# Designing a minibinder against a VapC family toxin

The target is a type II toxin-antitoxin system VapC family toxin from an Omnitrophica bacterium.

Target sequence: MIGVDTNILVRLIVQDEPSQFKKALRLIQEVEVGKEQLFINDVVLAELSWVLSATYEYSKEEIAGVLERMVSNPSIVLRNPDLVVLAIRSFRSSSADFSDCLLNSLNQAQGCETTYTFDKKASKLPGMKLA

Starting binder sequence: NRRAERRERLVKKFIPLFINEGSGSLVDAIKSIAVFLNSMVAARKLEEETGKEATEEEIKEIVKKFADDFQEKADEVAQ

Backbone model:
């Protein structure tokens, strides 16, 4: 099982740096030839969504579509795929960013009665309250 | 929100084009994600420039272009 950071995914998906794109793509090909699984953790998912929004100005619908394809592809291993699916649904149906939707899903699954936030948009998610 | 509704309609036109992409290749998984994002952005820009919703035919052409471009680069890197 091979892990990647956010920057590897950004190079592969956005393709804004040709040299790093080629290196990242070679890595993915080597992982496949070696019959390894690609693992993407929750920190990387949250950071990827933020980078796509803040740095590249992709829309919520574009970012949600990327995340949906990551969680539904059998070749990509996620730590909490069911919680990611719930977070994507919350993301599509709310004004909150994906990181808040994901952390709320993770906290609810851990048994948190409430998650407090200073973010007004996040506070509207079920299970979250404004501090 | 009209902008969000337009983008949602655009995303729905992409869904049928990617239904069978769970075939198990990791390179194909990454290709699918990259092609979706780049094609969605290109289709959105086309809609902004023309003032019209992108047709299914236009979306297929955009997807094909990005899919072919990705595959060419993947073949190049593989040797």
């Amino acid at each position: 099982m091979i892990g990647v950071d956010t920057n590897i995914l950004v190079r592969l998906i956005v393709q804004d740096e040709p040299s790093q794109f080629k290196k990242a793509l070679r890595l993915i090909q080597e992982v496949e030839v070696g019959k390894e699984q690609l693992f993407i953790n929750d920190v990387v998912l949250a950071e990827l969504s933020w980078v796509l929004s803040a740095t590249y100005e992709y829309s919520k619908e574009e970012i949600a579509g990327v995340l949906e394809r990551m969680v539904s592809n059998p070749s990509i291993v996620l730590r909490n795929p069911d919680l990611v699916v719930l977070a994507i649904r919350s993301f599509r149906s709310s004004s909150a960013d994906f990181s808040d939707c994901l952390l709320n899903s993770l906290n609810q699954a851990q048994g948190c009665e409430t998650t407090y936030t200073f973010d007004k948009k996040a506070s509207k998610l079920p299970g979250m309250k404004l501090a | 929100n009209r902008r969000a509704e337009r983008r949602e309609r655009l995303v729905k036109k992409f869904i049928p084009l990617f239904i069978n992409e769970g075939s198990g290749s990791l390179v194909d998984a990454i290709k699918s994600i990259a092609v979706f994002l780049n094609s969605m952005v290109a289709a959105r820009k086309l809609e902004e420039e023309t003032g019209k919703e992108a047709t299914e035919e236009e979306i297929k052409e955009i997807v094909k272009k990005f899919a072919d471009d990705f595959q060419e680069k993947a073949d190049e890197v593989a040797q």

All structures and binding outcomes here are computational predictions, and none comes from an assay.

## Along binder helix 2

What does D28N/A42E, a pair of replacements in helix 2, do to the starting design?

Result: The modelled interface holds level. Neither position keeps up a contact with the target before or after, which may be why moving a negative charge matters so little. The starting design remains the baseline, the best design so far, from which each variant is made.

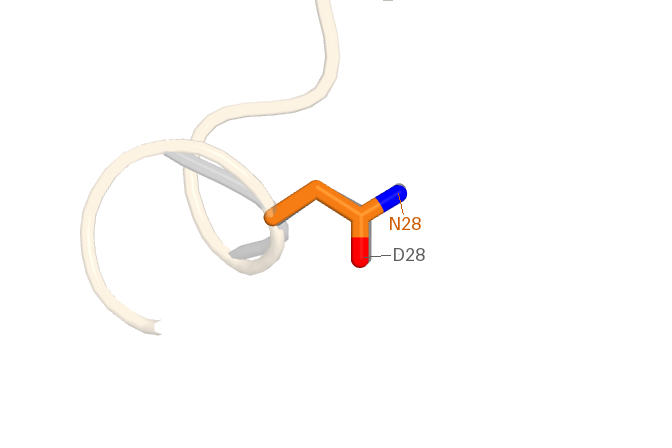
Binder replacement D28N, with the old side chain gray and the new one orange; target residues, blue in close-ups, are too distant to appear here. Each close-up shows one of several predicted models, with close polar atoms joined by dashes; the discussion ignores those that don't recur across predictions.

How does V27T/L37A, also in helix 2, compare?

Result: It scores above the baseline and takes its place. Binder Thr27 keeps valine's backbone hydrogen bond to target Glu32 and adds one through its hydroxyl, giving up packing against target Gln29 and Glu32. Binder Leu37 rests against target Ile13, Tyr58, Glu62 and Val66, whereas Ala37 only grazes that patch. A hydroxyl plausibly suits the nearby carboxylate, but neither replacement can be credited alone.

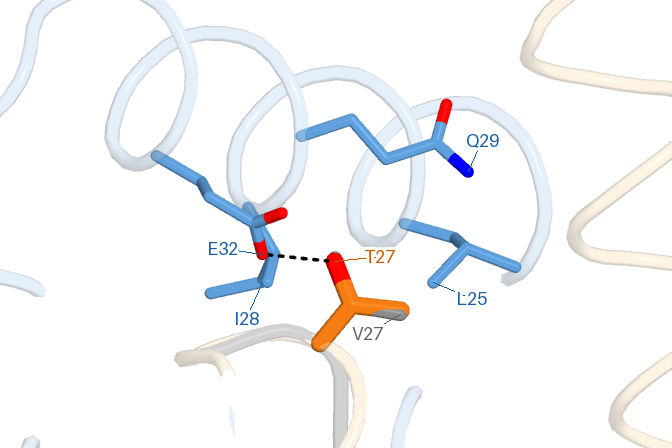
Binder replacement V27T with target Leu25, Ile28, Gln29 and Glu32.

## Binder helix 1

What follows from K12N/L17E in helix 1?

Result: The modelled interface improves greatly, and this variant becomes the baseline. Binder Lys12 has no lasting partner on the target, but Asn12 hydrogen-bonds to target Arg69. Position 17 makes no sustained contact as either residue.

The helix's other contacts shift too. Binder Arg7 leaves target Ser59 and Glu61, and binder Val11 leaves Glu61, which now meets binder Ala4. Binder Glu8 forms a salt bridge with target Arg92, although it also nears the like-charged target Glu68. Removing a positive charge near Arg69 may permit this arrangement, but the two replacements are not tested separately.

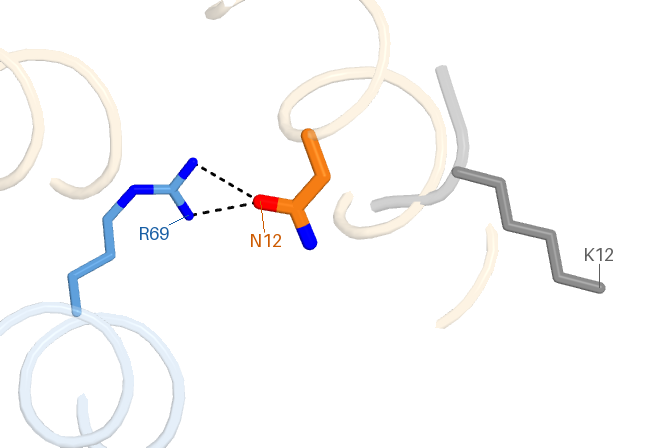
Binder replacement K12N with target Arg69, the old binder laid onto the new pose.

## The middle of binder helix 2, with helix 1

Where does N12Q/N38M, in helices 1 and 2, stand?

Result: It scores alongside the baseline and is not carried forward. Binder Gln12 only brushes target Arg69, losing the hydrogen bond. Binder Met38 trades asparagine's bond to the backbone of target Ile13 for contact with target Gln15. Neither bond appears essential, although new packing between binder Ile15 and target Arg69 could compensate.

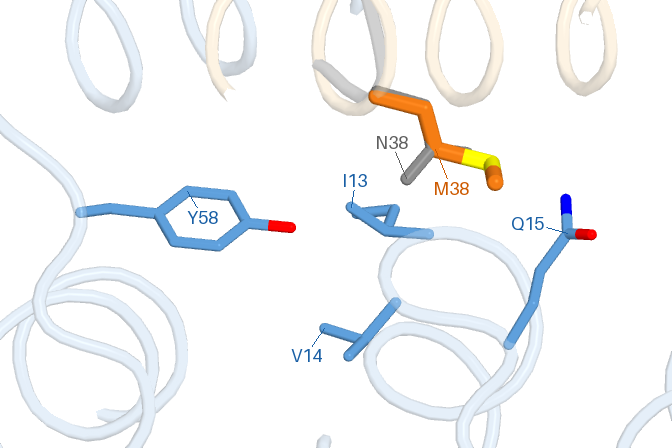
Binder replacement N38M with target Ile13, Val14, Gln15 and Tyr58.

What happens with the adjacent replacements A37L/N38S?

Result: Little changes, and the baseline stays. The restored binder Leu37 settles against target Ile13, Tyr58 and Val66, while the shorter Ser38 loses the bond to target Ile13. A gain in hydrophobic contact might offset a polar loss, or both might be unimportant.

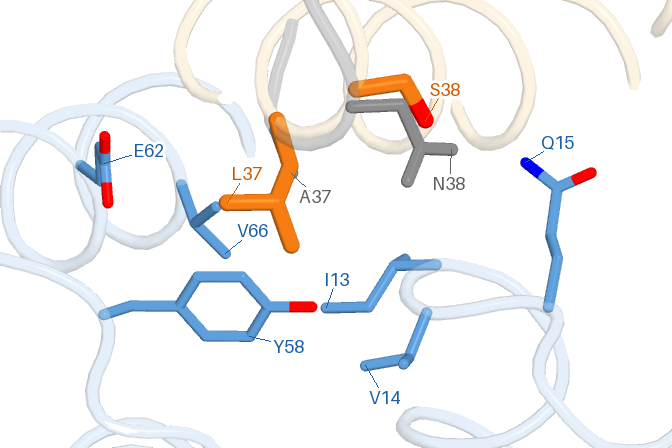
Binder replacements A37L/N38S with target Ile13, Val14, Gln15, Tyr58, Glu62 and Val66.

How does E17L/N38H, in helices 1 and 2, fare?

Result: It roughly matches the baseline and is set aside. Binder His38 hydrogen-bonds to the backbone of target Val14 as well as Ile13 and lies against Gln15, yet these richer contacts bring no predicted advantage. Binder position 17 remains out of regular contact when it returns to leucine.

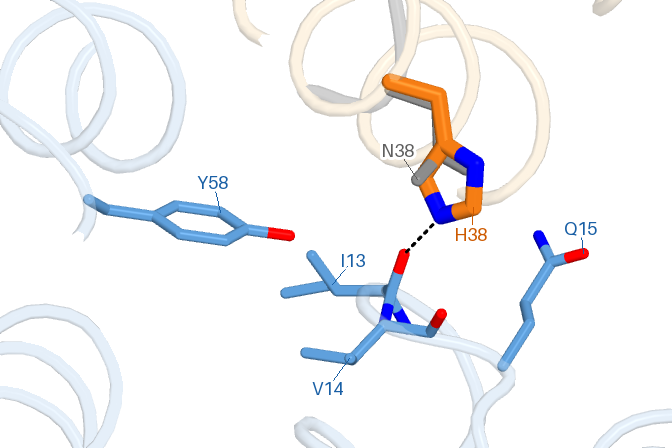
Binder replacement N38H with target Ile13, Val14, Gln15 and Tyr58.

## Binder helix 2 and the loop before it

What is the effect of S25Y/V41I, in the loop and late in helix 2?

Result: The modelled interface neither improves nor deteriorates, so neither replacement is kept. Binder Tyr25 leans on target Glu32, where serine makes a hydrogen bond. Binder Ile41 meets target Tyr58 and Glu62 just as valine does, so its extra carbon finds no new partner.

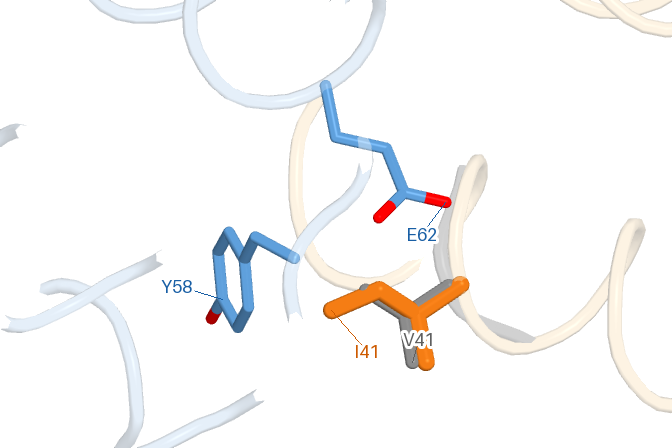
Binder replacement V41I with target Tyr58 and Glu62.

What about S25M/I33V, in the loop and the middle of helix 2?

Result: This variant is level with the baseline, which stands. Binder Met25 also swaps the hydrogen bond to target Glu32 for packing. The smaller binder Val33 retains target Ile13, Arg69 and Met70 but lets go of Val66. Binder Phe36 picks up that residue, possibly covering the loss.

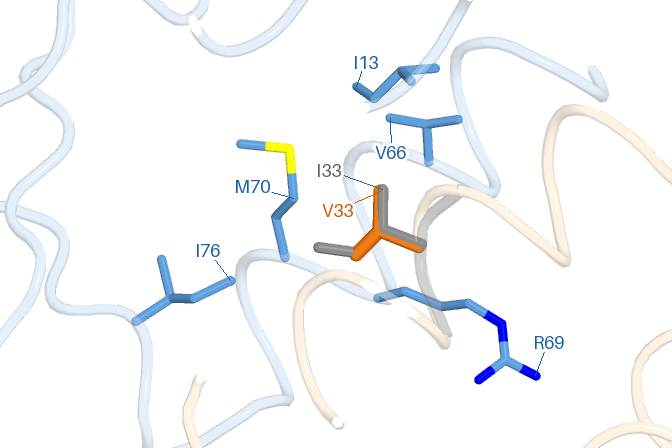
Binder replacement I33V with target Ile13, Val66, Arg69, Met70 and Ile76.

## Across the binder's helices

How does the design respond to N12E/K73H, in helices 1 and 3?

Result: It scores much as before, and the baseline is retained. Binder Glu12 turns the hydrogen bond with target Arg69 into a salt bridge, and binder His73 takes over lysine's contact with target Phe21. Charged groups pay a price for shedding water, which may explain why the bridge offers no evident benefit.

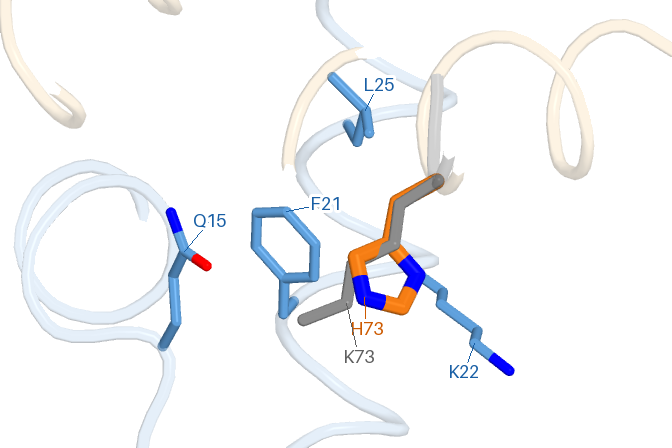
Binder replacement K73H with target Gln15, Phe21, Lys22 and Leu25.

What comes of F36G/F66Y, in helices 2 and 3?

Result: The modelled interface holds steady, and the variant is not adopted. Binder Phe36 covers target Glu62, Gly65 and Arg69, whereas Gly36 scarcely reaches Arg69. Binder position 66 has no persistent target contact in either form. The contacts do not explain why losing a whole ring costs so little.

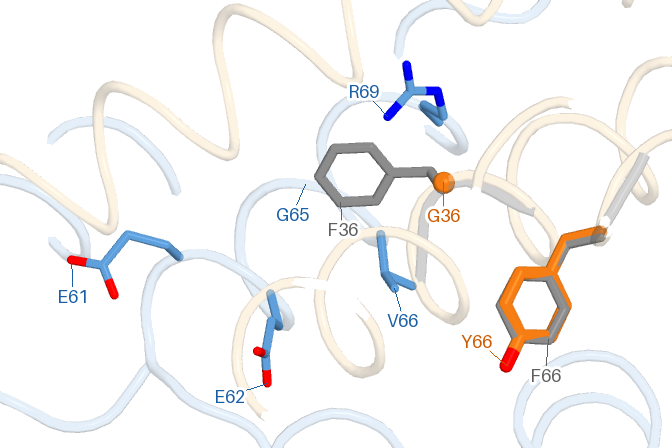
Binder replacements F36G/F66Y with target Glu61, Glu62, Gly65, Val66 and Arg69.

How does F36M/V77A, in the same helices, compare?

Result: It comes out about even, leaving the baseline in place. The flexible binder Met36 lies across target Gly65, Val66 and Arg69, a plausible substitute for the ring. Binder Ala77 keeps target Leu25 but loses Lys22, Arg26 and Gln29, suggesting that valine's wider reach is dispensable here.

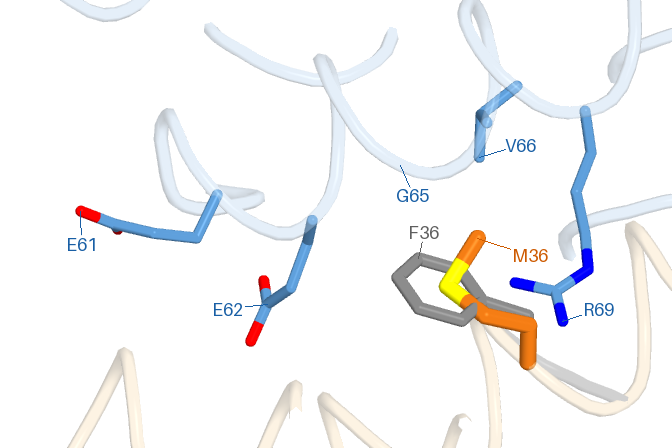
Binder replacement F36M with target Glu61, Glu62, Gly65, Val66 and Arg69.

## The binder's N-terminus and first connecting loop

What does N1T/S25F, at the chain's start and just before helix 2, do?

Result: There is no appreciable difference, and the baseline continues. Binder residue 1 only skims target Glu61 either way. Binder Phe25 cannot make serine's side-chain hydrogen bond, but rests against target Glu32 as tyrosine and methionine do.

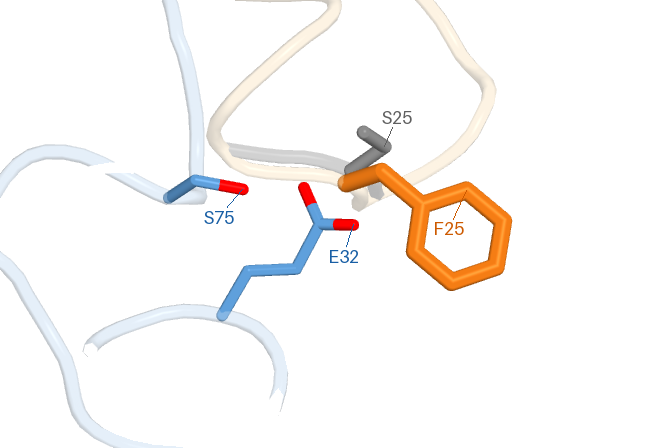
Binder replacement S25F with target Glu32 and Ser75.

## The face of binder helix 2 and its flanking helices

Where does F36G/N38L, within helix 2, land?

Result: It scores on a par with the baseline and is dropped. Binder Gly36 again surrenders the ring's packing, while binder Leu38 contacts target Gln15 in place of bonding to the backbone of target Ile13. As with methionine, a nonpolar residue seems acceptable at position 38.

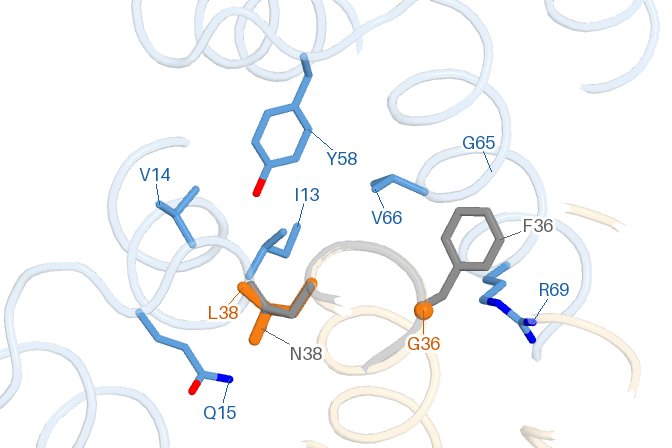
Binder replacements F36G/N38L with target Ile13, Val14, Gln15, Tyr58, Gly65, Val66 and Arg69.

What happens with T27V/S32Q, earlier in helix 2?

Result: The modelled interface is comparable, so the baseline holds. Binder Val27 loses the hydroxyl bond to target Glu32, keeps the backbone bond and regains contact with target Gln29. Binder Gln32 hydrogen-bonds to target Arg69, as serine does. This cautions against attributing the gain from V27T/L37A to the hydroxyl alone.

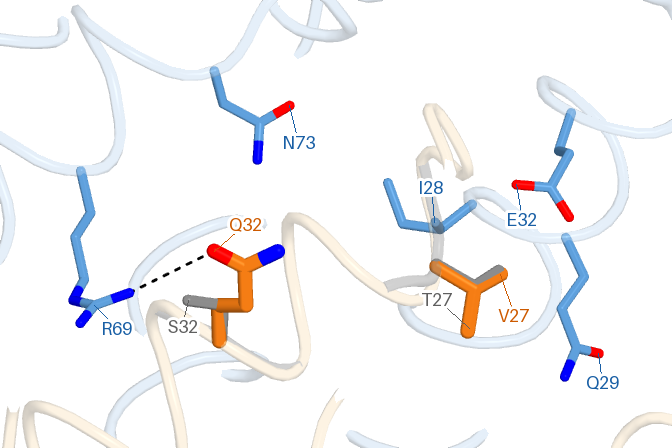
Binder replacements T27V/S32Q with target Ile28, Gln29, Glu32, Arg69 and Asn73.

How does I30M/D69G, in helices 2 and 3, perform?

Result: It scores close to the baseline and is not kept. Binder Met30 preserves isoleucine's contacts with target Leu12 and Ile28 and extends to Ile76, so this hydrophobic patch appears to accept either shape. Neither Asp69 nor Gly69 of the binder consistently engages the target.

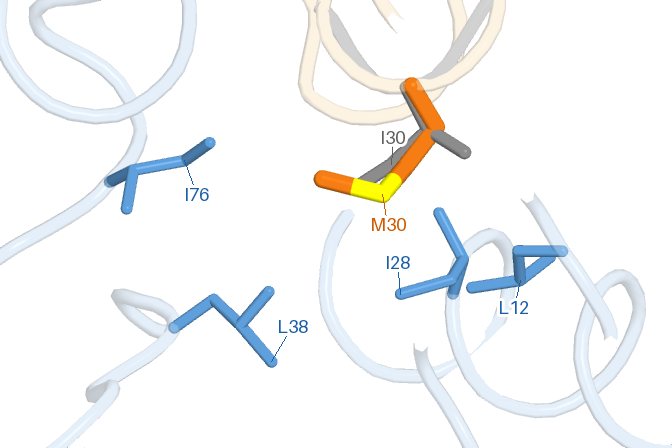
Binder replacement I30M with target Leu12, Ile28, Leu38 and Ile76.

What does I15V/A37L, in helices 1 and 2, yield?

Result: The two designs are about equal, and the baseline remains. Binder position 15 has only a glancing contact with target Arg69 in both. Binder Leu37 again fills out the contact with target Ile13, Tyr58 and Val66, so this baseline shows no clear preference between alanine and leucine.

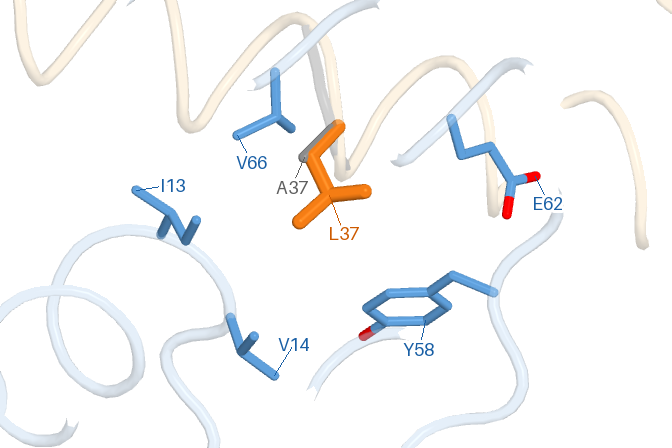
Binder replacement A37L with target Ile13, Val14, Tyr58, Glu62 and Val66.

## Toward the ends of the binder's helices

What is the effect of N1D/E8D, at the N-terminus and in helix 1?

Result: The modelled interface stays level, and the baseline is unchanged. Binder Asp1, like asparagine, hardly meets target Glu61. The shorter binder Asp8 keeps the salt bridge to target Arg92 without coming close to target Glu68, which suggests that the repulsion it relieves is minor.

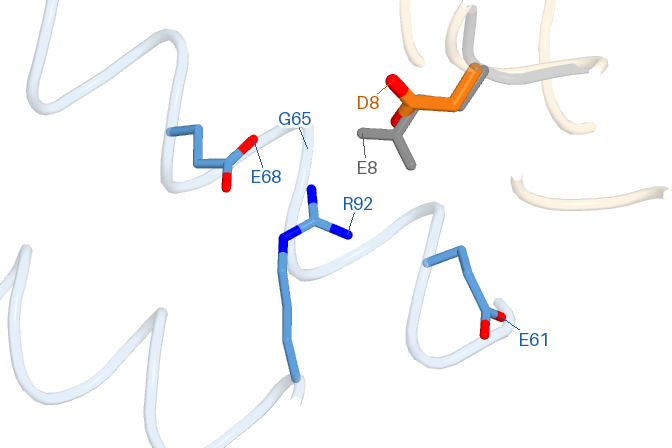
Binder replacement E8D with target Glu61, Gly65, Glu68 and Arg92.

How does V41I/V77F, in helices 2 and 3, fare?

Result: It scores neither clearly above nor below the baseline and is left behind. Binder Ile41 keeps valine's partners. Binder Phe77 retains target Lys22 and Leu25, reaches Phe21 and makes a backbone hydrogen bond with Arg26, but gives up packing against Arg26 and Gln29. The ring seems mainly to redistribute contact.

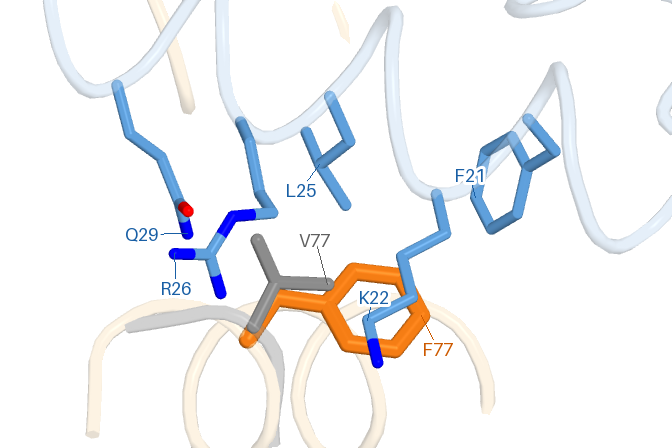
Binder replacement V77F with target Phe21, Lys22, Leu25, Arg26 and Gln29.

What follows from E21Q/A78K, in the loop after helix 1 and at the end of helix 3?

Result: The outcome is essentially a tie, and the baseline stands. Binder Gln21 makes a hydrogen bond to target Arg69 where glutamate makes a salt bridge. Binder Lys78 lies against target Gln29 in place of alanine's backbone hydrogen bond. A neutral polar residue at position 21 appears sufficient.

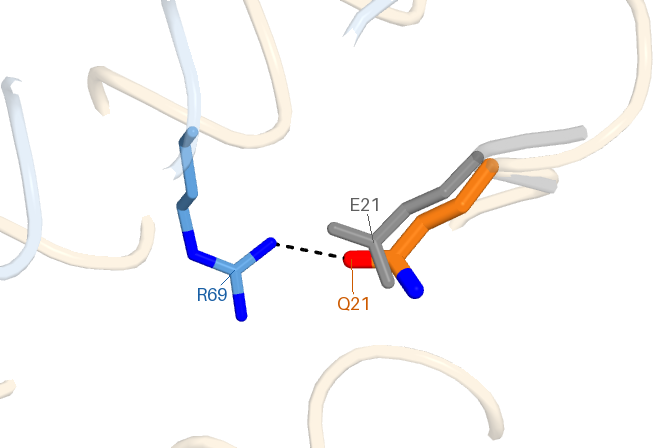
Binder replacement E21Q with target Arg69.

## The whole interface

The best design overall is V27T/L37A combined with K12N/L17E. It scores far above the starting design, and its interface is predicted with confidence.

Final binder sequence: NRRAERRERLVNKFIPEFINEGSGSLTDAIKSIAVFANSMVAARKLEEETGKEATEEEIKEIVKKFADDFQEKADEVAQ

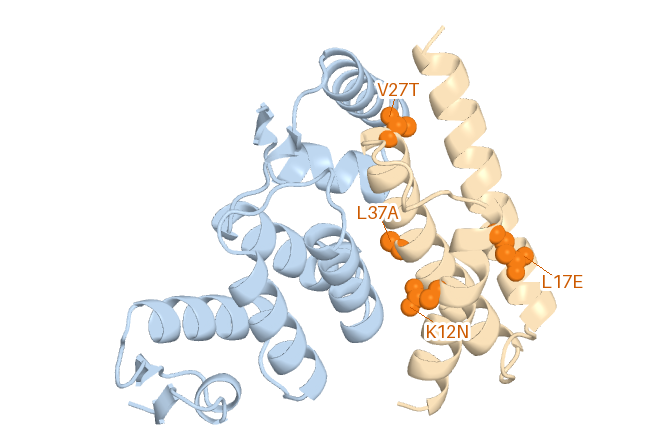
The final complex, with the target pale blue, the binder pale orange and the side chains changed by K12N/L17E/V27T/L37A as orange spheres.

The predictions favor a binder whose helix 2 presents a largely hydrophobic face. Binder Leu26 and Ile30 cover the patch around target Ile28, binder Ile33 meets target Ile13, Val66 and Met70, and binder Val41 meets target Tyr58. From helix 3, binder Phe70 and Val77 cover target Leu25. Other nonpolar residues are tolerated at binder positions 30, 33, 41 and 77. Leu26 and Phe70 are never varied, so their importance is inferred from contacts alone.

Polar contacts surround this face. Target Glu32 bonds to the binder backbone at position 27, whether threonine or valine. Target Arg69 takes neutral polar or acidic partners at binder positions 12 and 21, and serine or glutamine at 32. An acid at binder position 8 pairs with target Arg92, and binder Arg44 with target Glu62. Binder positions 25, 36, 37 and 38 accept quite different side chains, though paired replacements can hide offsetting effects.

The likeliest thing to avoid is lysine at binder position 12, near target Arg69: variants with asparagine, glutamine or glutamate there all score alike, and well above those with lysine. The predictions also give no reason to add bulk simply for more contact, since variants with larger residues at binder positions 25, 37, 38, 41 and 77 do no better than the baseline.